# Minibinder variants against Peroxisomal protein 2

The target is Peroxisomal protein 2 from Schizosaccharomyces pombe.

Target sequence: MTHNTMLQRFNGLLEPTHLYIVSVVAYSACNRPDKISGIAKEAMEHVGPSIYPKLREALVKSSPLVGFPRTINSLREMTTNIPPPFPDEFARAADADIDTGKRGKIYFEKTYGKVTQRVLRSMQSSSLDLANIALDYAYGKVLSFNEVVSPLETSLMIIAALVPQDVNPQLRGHLKGALNHGATKEQVMSARNIALEISKECGIQFKGDIETL

Starting binder: GYLTPAQQQEVKDLSQEFASLVAQADAVEDKLEPIASEIKALAAEGTGAAKIRIAELNVEKAPLDVEVGGLDAKVEVVFDKIMAVRASA

The two are predicted to dock like this:
Amino acid sequence: MTHNTMLQRFNGLLEPTHLYIVSVVAYSACNRPDKISGIAKEAMEHVGPSIYPKLREALVKSSPLVGFPRTINSLREMTTNIPPPFPDEFARAADADIDTGKRGKIYFEKTYGKVTQRVLRSMQSSSLDLANIALDYAYGKVLSFNEVVSPLETSLMIIAALVPQDVNPQLRGHLKGALNHGATKEQVMSARNIALEISKECGIQFKGDIETL
Amino acid sequence: GYLTPAQQQEVKDLSQEFASLVAQADAVEDKLEPIASEIKALAAEGTGAAKIRIAELNVEKAPLDVEVGGLDAKVEVVFDKIMAVRASA
Repeated sequence: MTHNTMLQRFNGLLEPTHLYIVSVVAYSACNRPDKISGIAKEAMEHVGPSIYPKLREALVKSSPLVGFPRTINSLREMTTNIPPPFPDEFARAADADIDTGKRGKIYFEKTYGKVTQRVLRSMQSSSLDLANIALDYAYGKVLSFNEVVSPLETSLMIIAALVPQDVNPQLRGHLKGALNHGATKEQVMSARNIALEISKECGIQFKGDIETL
Repeated sequence: GYLTPAQQQEVKDLSQEFASLVAQADAVEDKLEPIASEIKALAAEGTGAAKIRIAELNVEKAPLDVEVGGLDAKVEVVFDKIMAVRASA
């Protein structure tokens, strides 16, 4: 049977808000910005206009994982075809007054738990600058801001961003890390499986099996 | 400045050792994960039988904890050596 909507296609795998977050980020990571507006329209029809800022923030949060070019194109497709229903705000305005580096370190430590030091040393052994950028920028400025997209939702988004990229070492860490941020095993596996199906639809070629819990 | 050829070779050898130790630590973690998962499930159950099984699982877990701890300590030593070579350039 042909499924016309994301909700019909992936019925019951995730609650609608999580499904739409995972879906827009997975298509963005596949370089399919043309898919974004249709998903955003469906999300607003099913959930209501309050989902729009969540989808926008999920795409913004995906940028350290997906890359700025694909993120820019995905956001442009969404805003061009579905004008924001609310005035745009600088969501992170209050971050100017806090230590986002410390917030990011705490978030990084919660994500990786007991293997935190080993992960940090692996990045540092390759590049001290990359490790600092990952902690200060990716975790500090981006991922640890949870006023719009929660830590659980962020973890599902990260999985959706990583599956299309065929990066099992990072995916393995974030599958486990999602549990530390409160996702259930079922939510983690659903996010992974949805992103995998989207990746196959988009023609992504994988070198081997994609990591699982 | 630039690393000498001798320093470049030393960093290469240390980096290979580092990668090997990390892989070994990850493999021990893969053995620990199902044990930790079972302990978590039994703790939620909370019965006397579950407590006895947790004690047995902790006995199985202990040598793996020691092994991964030793590997992580070696990772730190090798990392410090790599940084020392880079700092001397």

All structures and binding effects described here are computed predictions, not measurements.

## Step 1: Phe18 to Pro, Val22 to Tyr, Arg86 to Thr

Against the starting design, which is the first parent, Phe18 to Pro, Val22 to Tyr and Arg86 to Thr are predicted to leave a far poorer binder. In the parent, Phe18 rests against target Arg121, Ser122 and Ser125, Val22 meets target Arg118, and Arg86 hydrogen-bonds to the backbone of target Ser125.

The variant cannot be placed reliably, so its contacts are unknown. Proline may distort the binder's first helix and tyrosine may crowd the interface, but the effects cannot be separated. The parent stays.

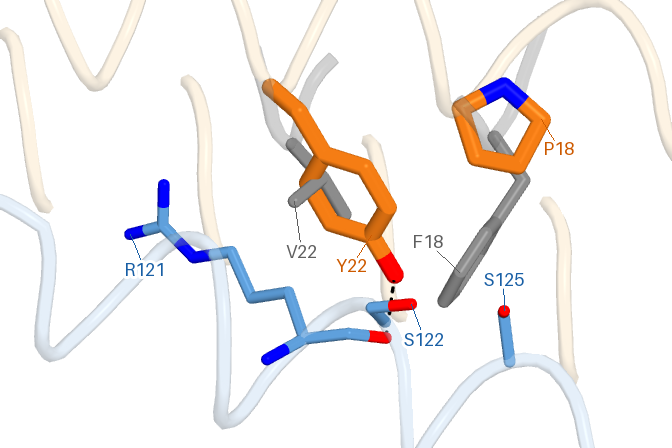
Val22 to Tyr and Phe18 to Pro near target Arg121, Ser122 and Ser125, with the old binder laid onto the new pose, old side chains gray, new ones orange and target residues blue. In every panel, a dashed line is a polar contact in that particular model; some don't hold up in repeat predictions, and the text doesn't count them.

## Step 2: Glu29 to Asp, Leu32 to Ile, Glu33 to Asp

As a result of Glu29 to Asp, Leu32 to Ile and Glu33 to Asp, predicted affinity increases greatly. On the binder's first helix, Asp29 keeps the salt bridges to target Lys114 and Arg118 but gives up contact with target Val115. Asp33 retains target Lys176 and adds a bridge to Lys114, which binder Ile32 now grazes.

Elsewhere, binder Asp30 gains a salt bridge to target Lys176, binder Asp26 gains a backbone hydrogen bond with target Arg172, and binder Met83 leaves target Leu128. The shorter acids may fit this basic patch more closely, though no single mutation can be credited. The variant becomes the parent.

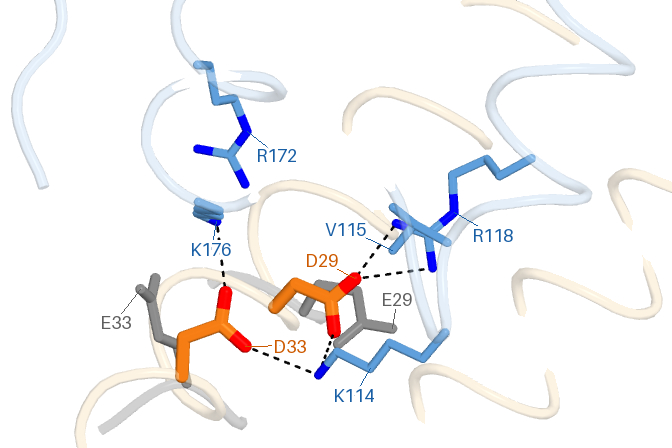
Glu29 to Asp and Glu33 to Asp with target Lys114, Val115, Arg118, Arg172 and Lys176.

## Step 3: Ala41 to Asp

Relative to the parent, the Ala41 to Asp variant slightly improves modelled binding. Alanine, further along the first helix, makes no lasting contact, whereas aspartate forms a salt bridge with target Lys185. This added charge pair probably explains the small gain, and the mutation is carried forward.

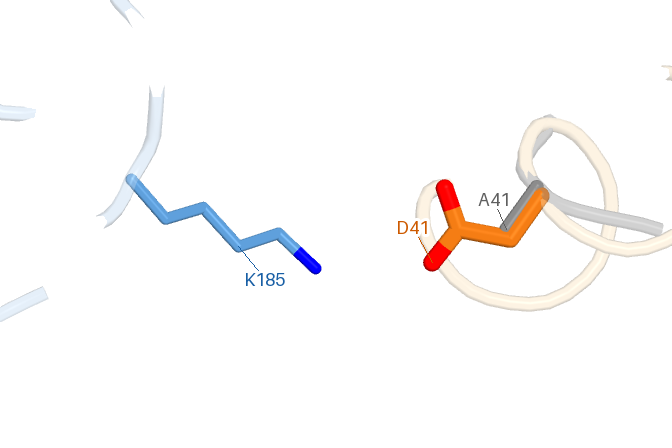
Ala41 to Asp with target Lys185.

## Step 4: Asp26 to Glu

Asp26 to Glu is worth a look, because it hardly moves predicted binding. Binder Asp26 forms salt bridges with target Arg118 and Arg172 and lies against the latter. The longer glutamate keeps only the backbone hydrogen bond with Arg172. The contacts do not explain why this costs so little. The parent keeps Asp26.

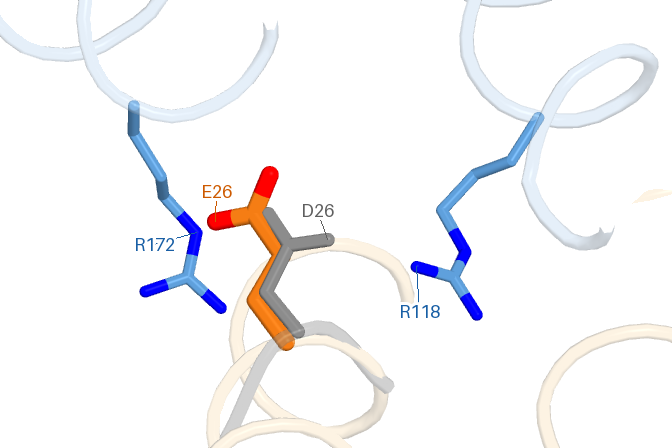
Asp26 to Glu with target Arg118 and Arg172.

## Step 5: Arg86 to Ser

Arg86 to Ser is expected to make the design bind the target worse. From the binder's second helix, arginine reaches the backbone of target Ser125, while serine appears too short to make any steady contact. Binder Asp30 also loses its bridge to target Lys176, although binder Asp33 settles against that lysine. The lost polar contacts plausibly account for the decline, and Arg86 stays.

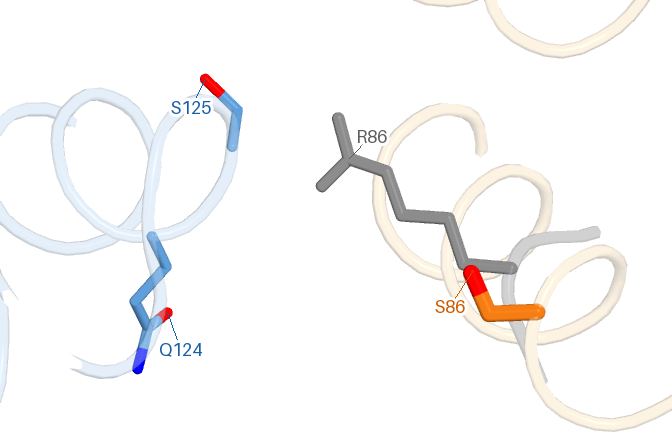
Arg86 to Ser with target Gln124 and Ser125.

## Step 6: Ser37 to Tyr

Against the parent, Ser37 to Tyr is predicted to give a slightly better binder. The serine, on the first helix, hydrogen-bonds to target Lys185. Tyrosine instead lies against target Leu179 and Lys185, where its ring may cover nonpolar surface on the leucine and the lysine's hydrocarbon stem. Tyr37 joins the parent.

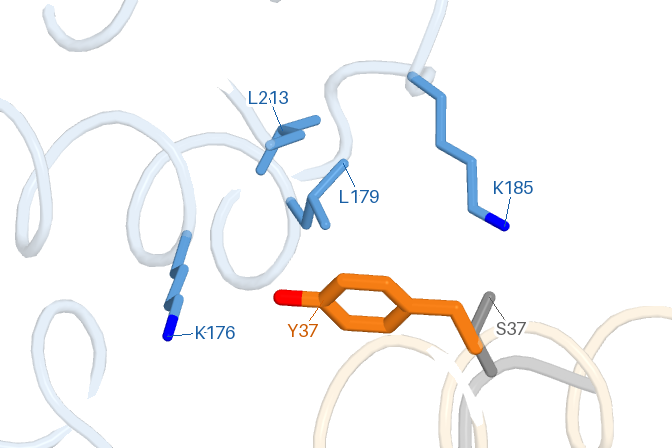
Ser37 to Tyr with target Lys176, Leu179, Lys185 and Leu213.

## Step 7: Phe18 to Ser, Asp29 to Trp, Phe79 to Asn

With Phe18 to Ser, Asp29 to Trp and Phe79 to Asn, computed affinity decreases sharply. The parent's Phe18 and Phe79 cover target Arg121, Ser125 and their neighbours, and its Asp29 pairs with target Lys114 and Arg118.

No trustworthy pose emerges for the variant. Removing aromatic packing and swapping an acid for a bulky ring could each contribute. The parent is unchanged.

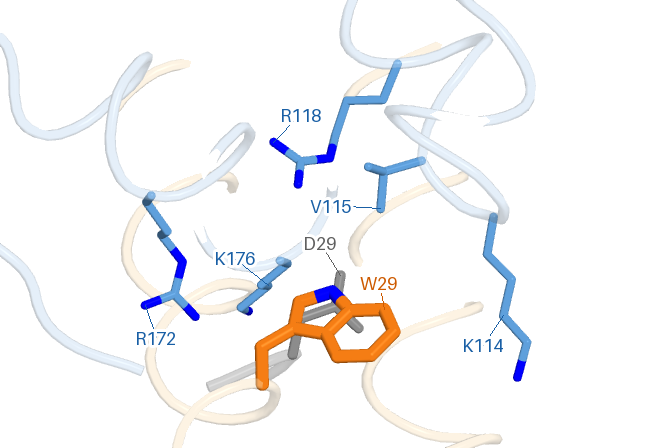
Asp29 to Trp with target Lys114, Val115, Arg118, Arg172 and Lys176.

## Step 8: Phe79 to Glu

What Phe79 to Glu does to predicted binding is reduce it greatly. On the second helix, the phenylalanine spans target Arg121, Gln124 and Ser125. Glutamate stays against Arg121 and forms a salt bridge with it but loses the rest, while binder Asp26 parts from target Arg172. A charge pair seems a poor substitute for the ring's broad surface, and the parent retains Phe79.

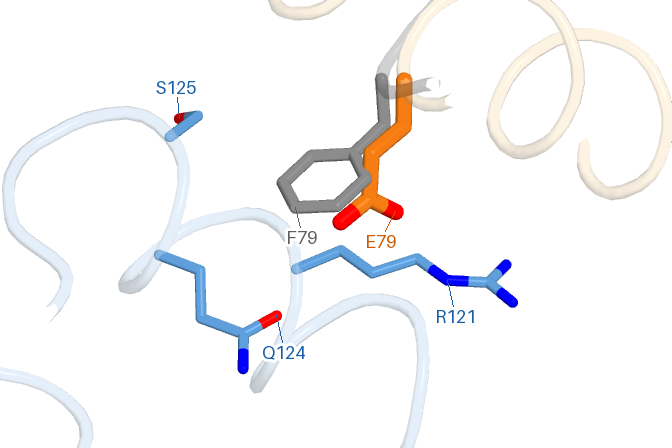
Phe79 to Glu with target Arg121, Gln124 and Ser125.

## Step 9: Tyr37 to Asp

Tyr37 to Asp is of interest because it leaves modelled binding about the same. Packing against target Leu179 and Lys185 gives way to a salt bridge with Lys185. Binder Asp26 no longer rests on target Arg172, and binder Asp30 loses its bridge to target Lys176. Gains and losses may roughly cancel. Tyr37 remains in the parent.

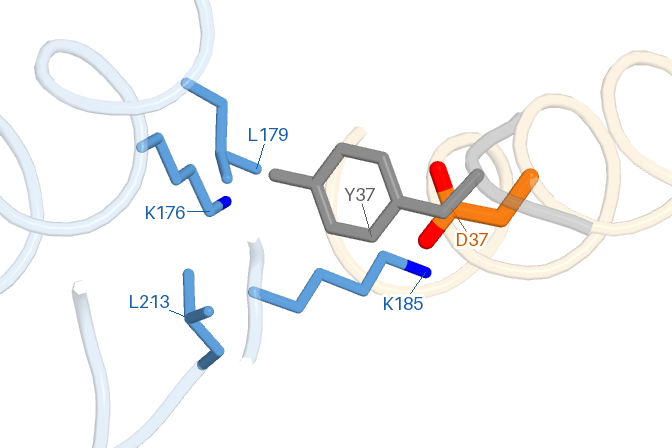
Tyr37 to Asp with target Lys176, Leu179, Lys185 and Leu213.

## Step 10: Ala25 to Trp, Asp29 to Glu, Asp30 to Gln

Ala25 to Trp, Asp29 to Glu and Asp30 to Gln are predicted to make the design bind far worse. In the parent, Ala25 sits against target Arg118, Asp29 bridges target Lys114 and Arg118, and Asp30 bridges target Arg172 and Lys176.

The variant's placement is too uncertain to read contacts from. Tryptophan may not fit in alanine's space, and glutamine removes a charge, but neither is tested alone. None of these mutations is kept.

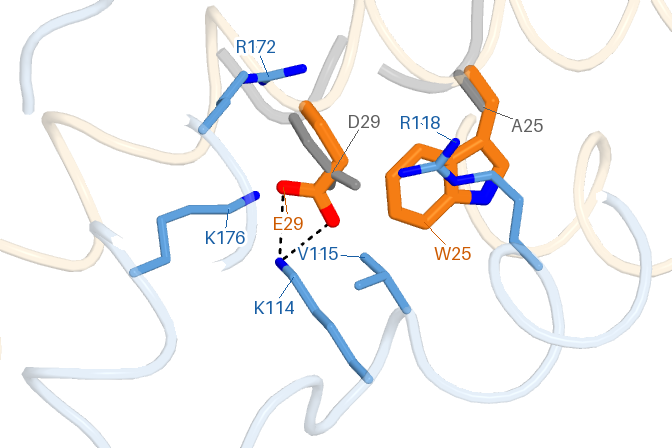
Asp29 to Glu and Ala25 to Trp with target Lys114, Val115, Arg118, Arg172 and Lys176.

## Step 11: Phe79 to Gln

Compared with the parent, Phe79 to Gln is predicted to leave a much poorer binder. Glutamine only brushes target Arg121, Gln124 and Ser125, where the ring sits snugly, and binder Arg86 loses its hydrogen bond to the Ser125 backbone. Since a neutral side chain also does badly here, lost packing is a likelier cause than charge. Phe79 stays.

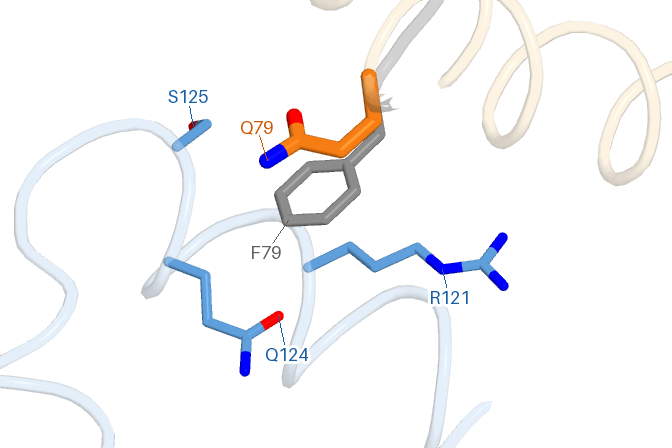
Phe79 to Gln with target Arg121, Gln124 and Ser125.

## Step 12: Tyr37 to Ser, Lys40 to Gln, Lys51 to Gln

As a result of Tyr37 to Ser, Lys40 to Gln and Lys51 to Gln, expected affinity decreases. Binder position 37 trades its packing with target Leu179 and Lys185 for a hydrogen bond to Lys185. Neither replaced lysine has a steady target partner; Gln40 just reaches target Lys185, and Gln51 stays clear.

Binder Asp26 also loses target Arg172, and binder Lys61 comes near the like-charged target Lys114. Removing the tyrosine probably contributes, given step 6, but may not explain the whole drop. The parent is retained.

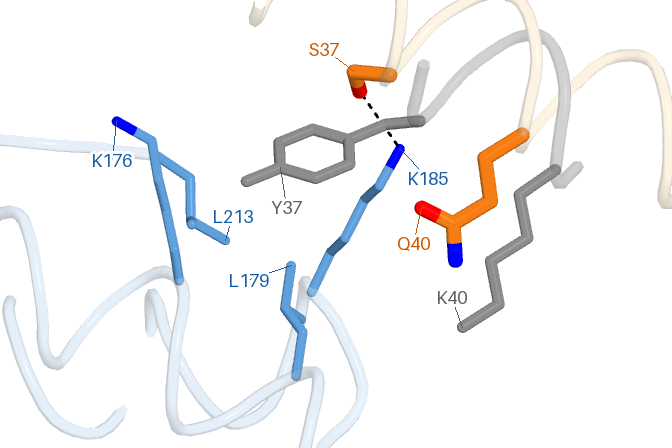
Tyr37 to Ser and Lys40 to Gln with target Lys176, Leu179, Lys185 and Leu213.

## Step 13: Glu76 to Ser

Relative to the parent, the Glu76 to Ser variant does essentially nothing to computed binding. The glutamate, on the second helix, lies along target Arg121 and forms a salt bridge with it. Serine hydrogen-bonds to the same arginine, which may be compensation enough, even though binder Phe79 slips off target Ser125. The parent keeps Glu76.

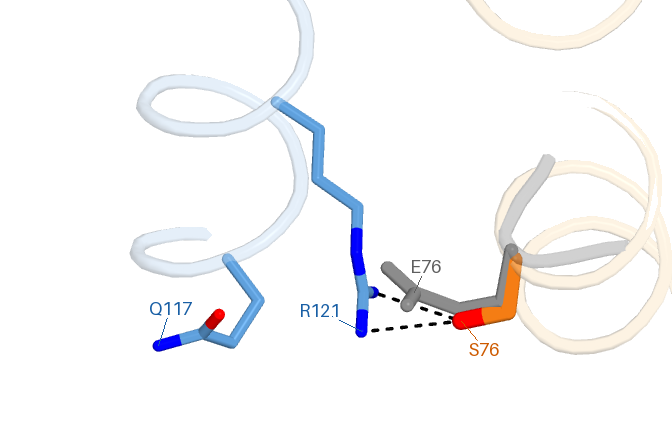
Glu76 to Ser with target Gln117 and Arg121.

## Step 14: Phe79 to Asp

Phe79 to Asp deserves a look, because it severely impairs predicted binding. Of the ring's target partners, Arg121, Gln124 and Ser125, the short acid keeps only faint contact with Arg121. Binder Arg86 loses its bond to the Ser125 backbone, and binder Asp30 approaches the like-charged target Glu211. As with glutamate and glutamine, missing aromatic packing is the likely cause. The mutation is dropped.

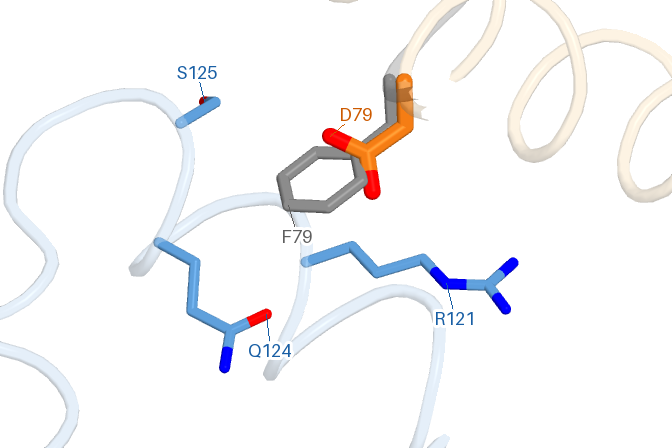
Phe79 to Asp with target Arg121, Gln124 and Ser125.

## The best design and what the target wants

The best design is the parent from step 6, carrying Glu29 to Asp, Leu32 to Ile, Glu33 to Asp, Ser37 to Tyr and Ala41 to Asp. It is predicted to bind far better than the start, with moderate confidence in the modelled interface.

Final binder: GYLTPAQQQEVKDLSQEFASLVAQADAVDDKIDPIAYEIKDLAAEGTGAAKIRIAELNVEKAPLDVEVGGLDAKVEVVFDKIMAVRASA

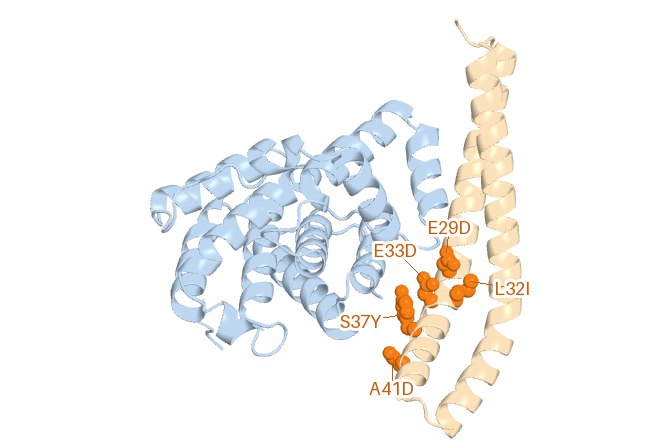
The whole final complex, with the target pale blue, the binder pale orange and side chains that differ from the start as orange spheres.

The predictions favor an acidic face on the binder's first helix, with aspartates at 26, 29, 30 and 33 meeting target Lys114, Arg118, Arg172 and Lys176, supported by binder Asp72 on the second helix. Binder Tyr37 and Asp41 add small gains near target Lys185. Glutamate at binder position 26, aspartate at 37 and serine at 76 are each tolerated.

Around target Arg121 to Ser125, the predictions favor an aromatic ring at binder position 79 and the long reach of arginine at 86. The binder's Phe18 and its compact Val22 and Ala25 also look worth keeping, although they change only alongside other mutations. The clearest thing to avoid is a polar or acidic replacement for Phe79, even one that makes a salt bridge, followed by shortening Arg86 to serine. Less certainly, the predictions also disfavor proline at binder position 18 and bulky rings at 22, 25 and 29, facing target Arg118.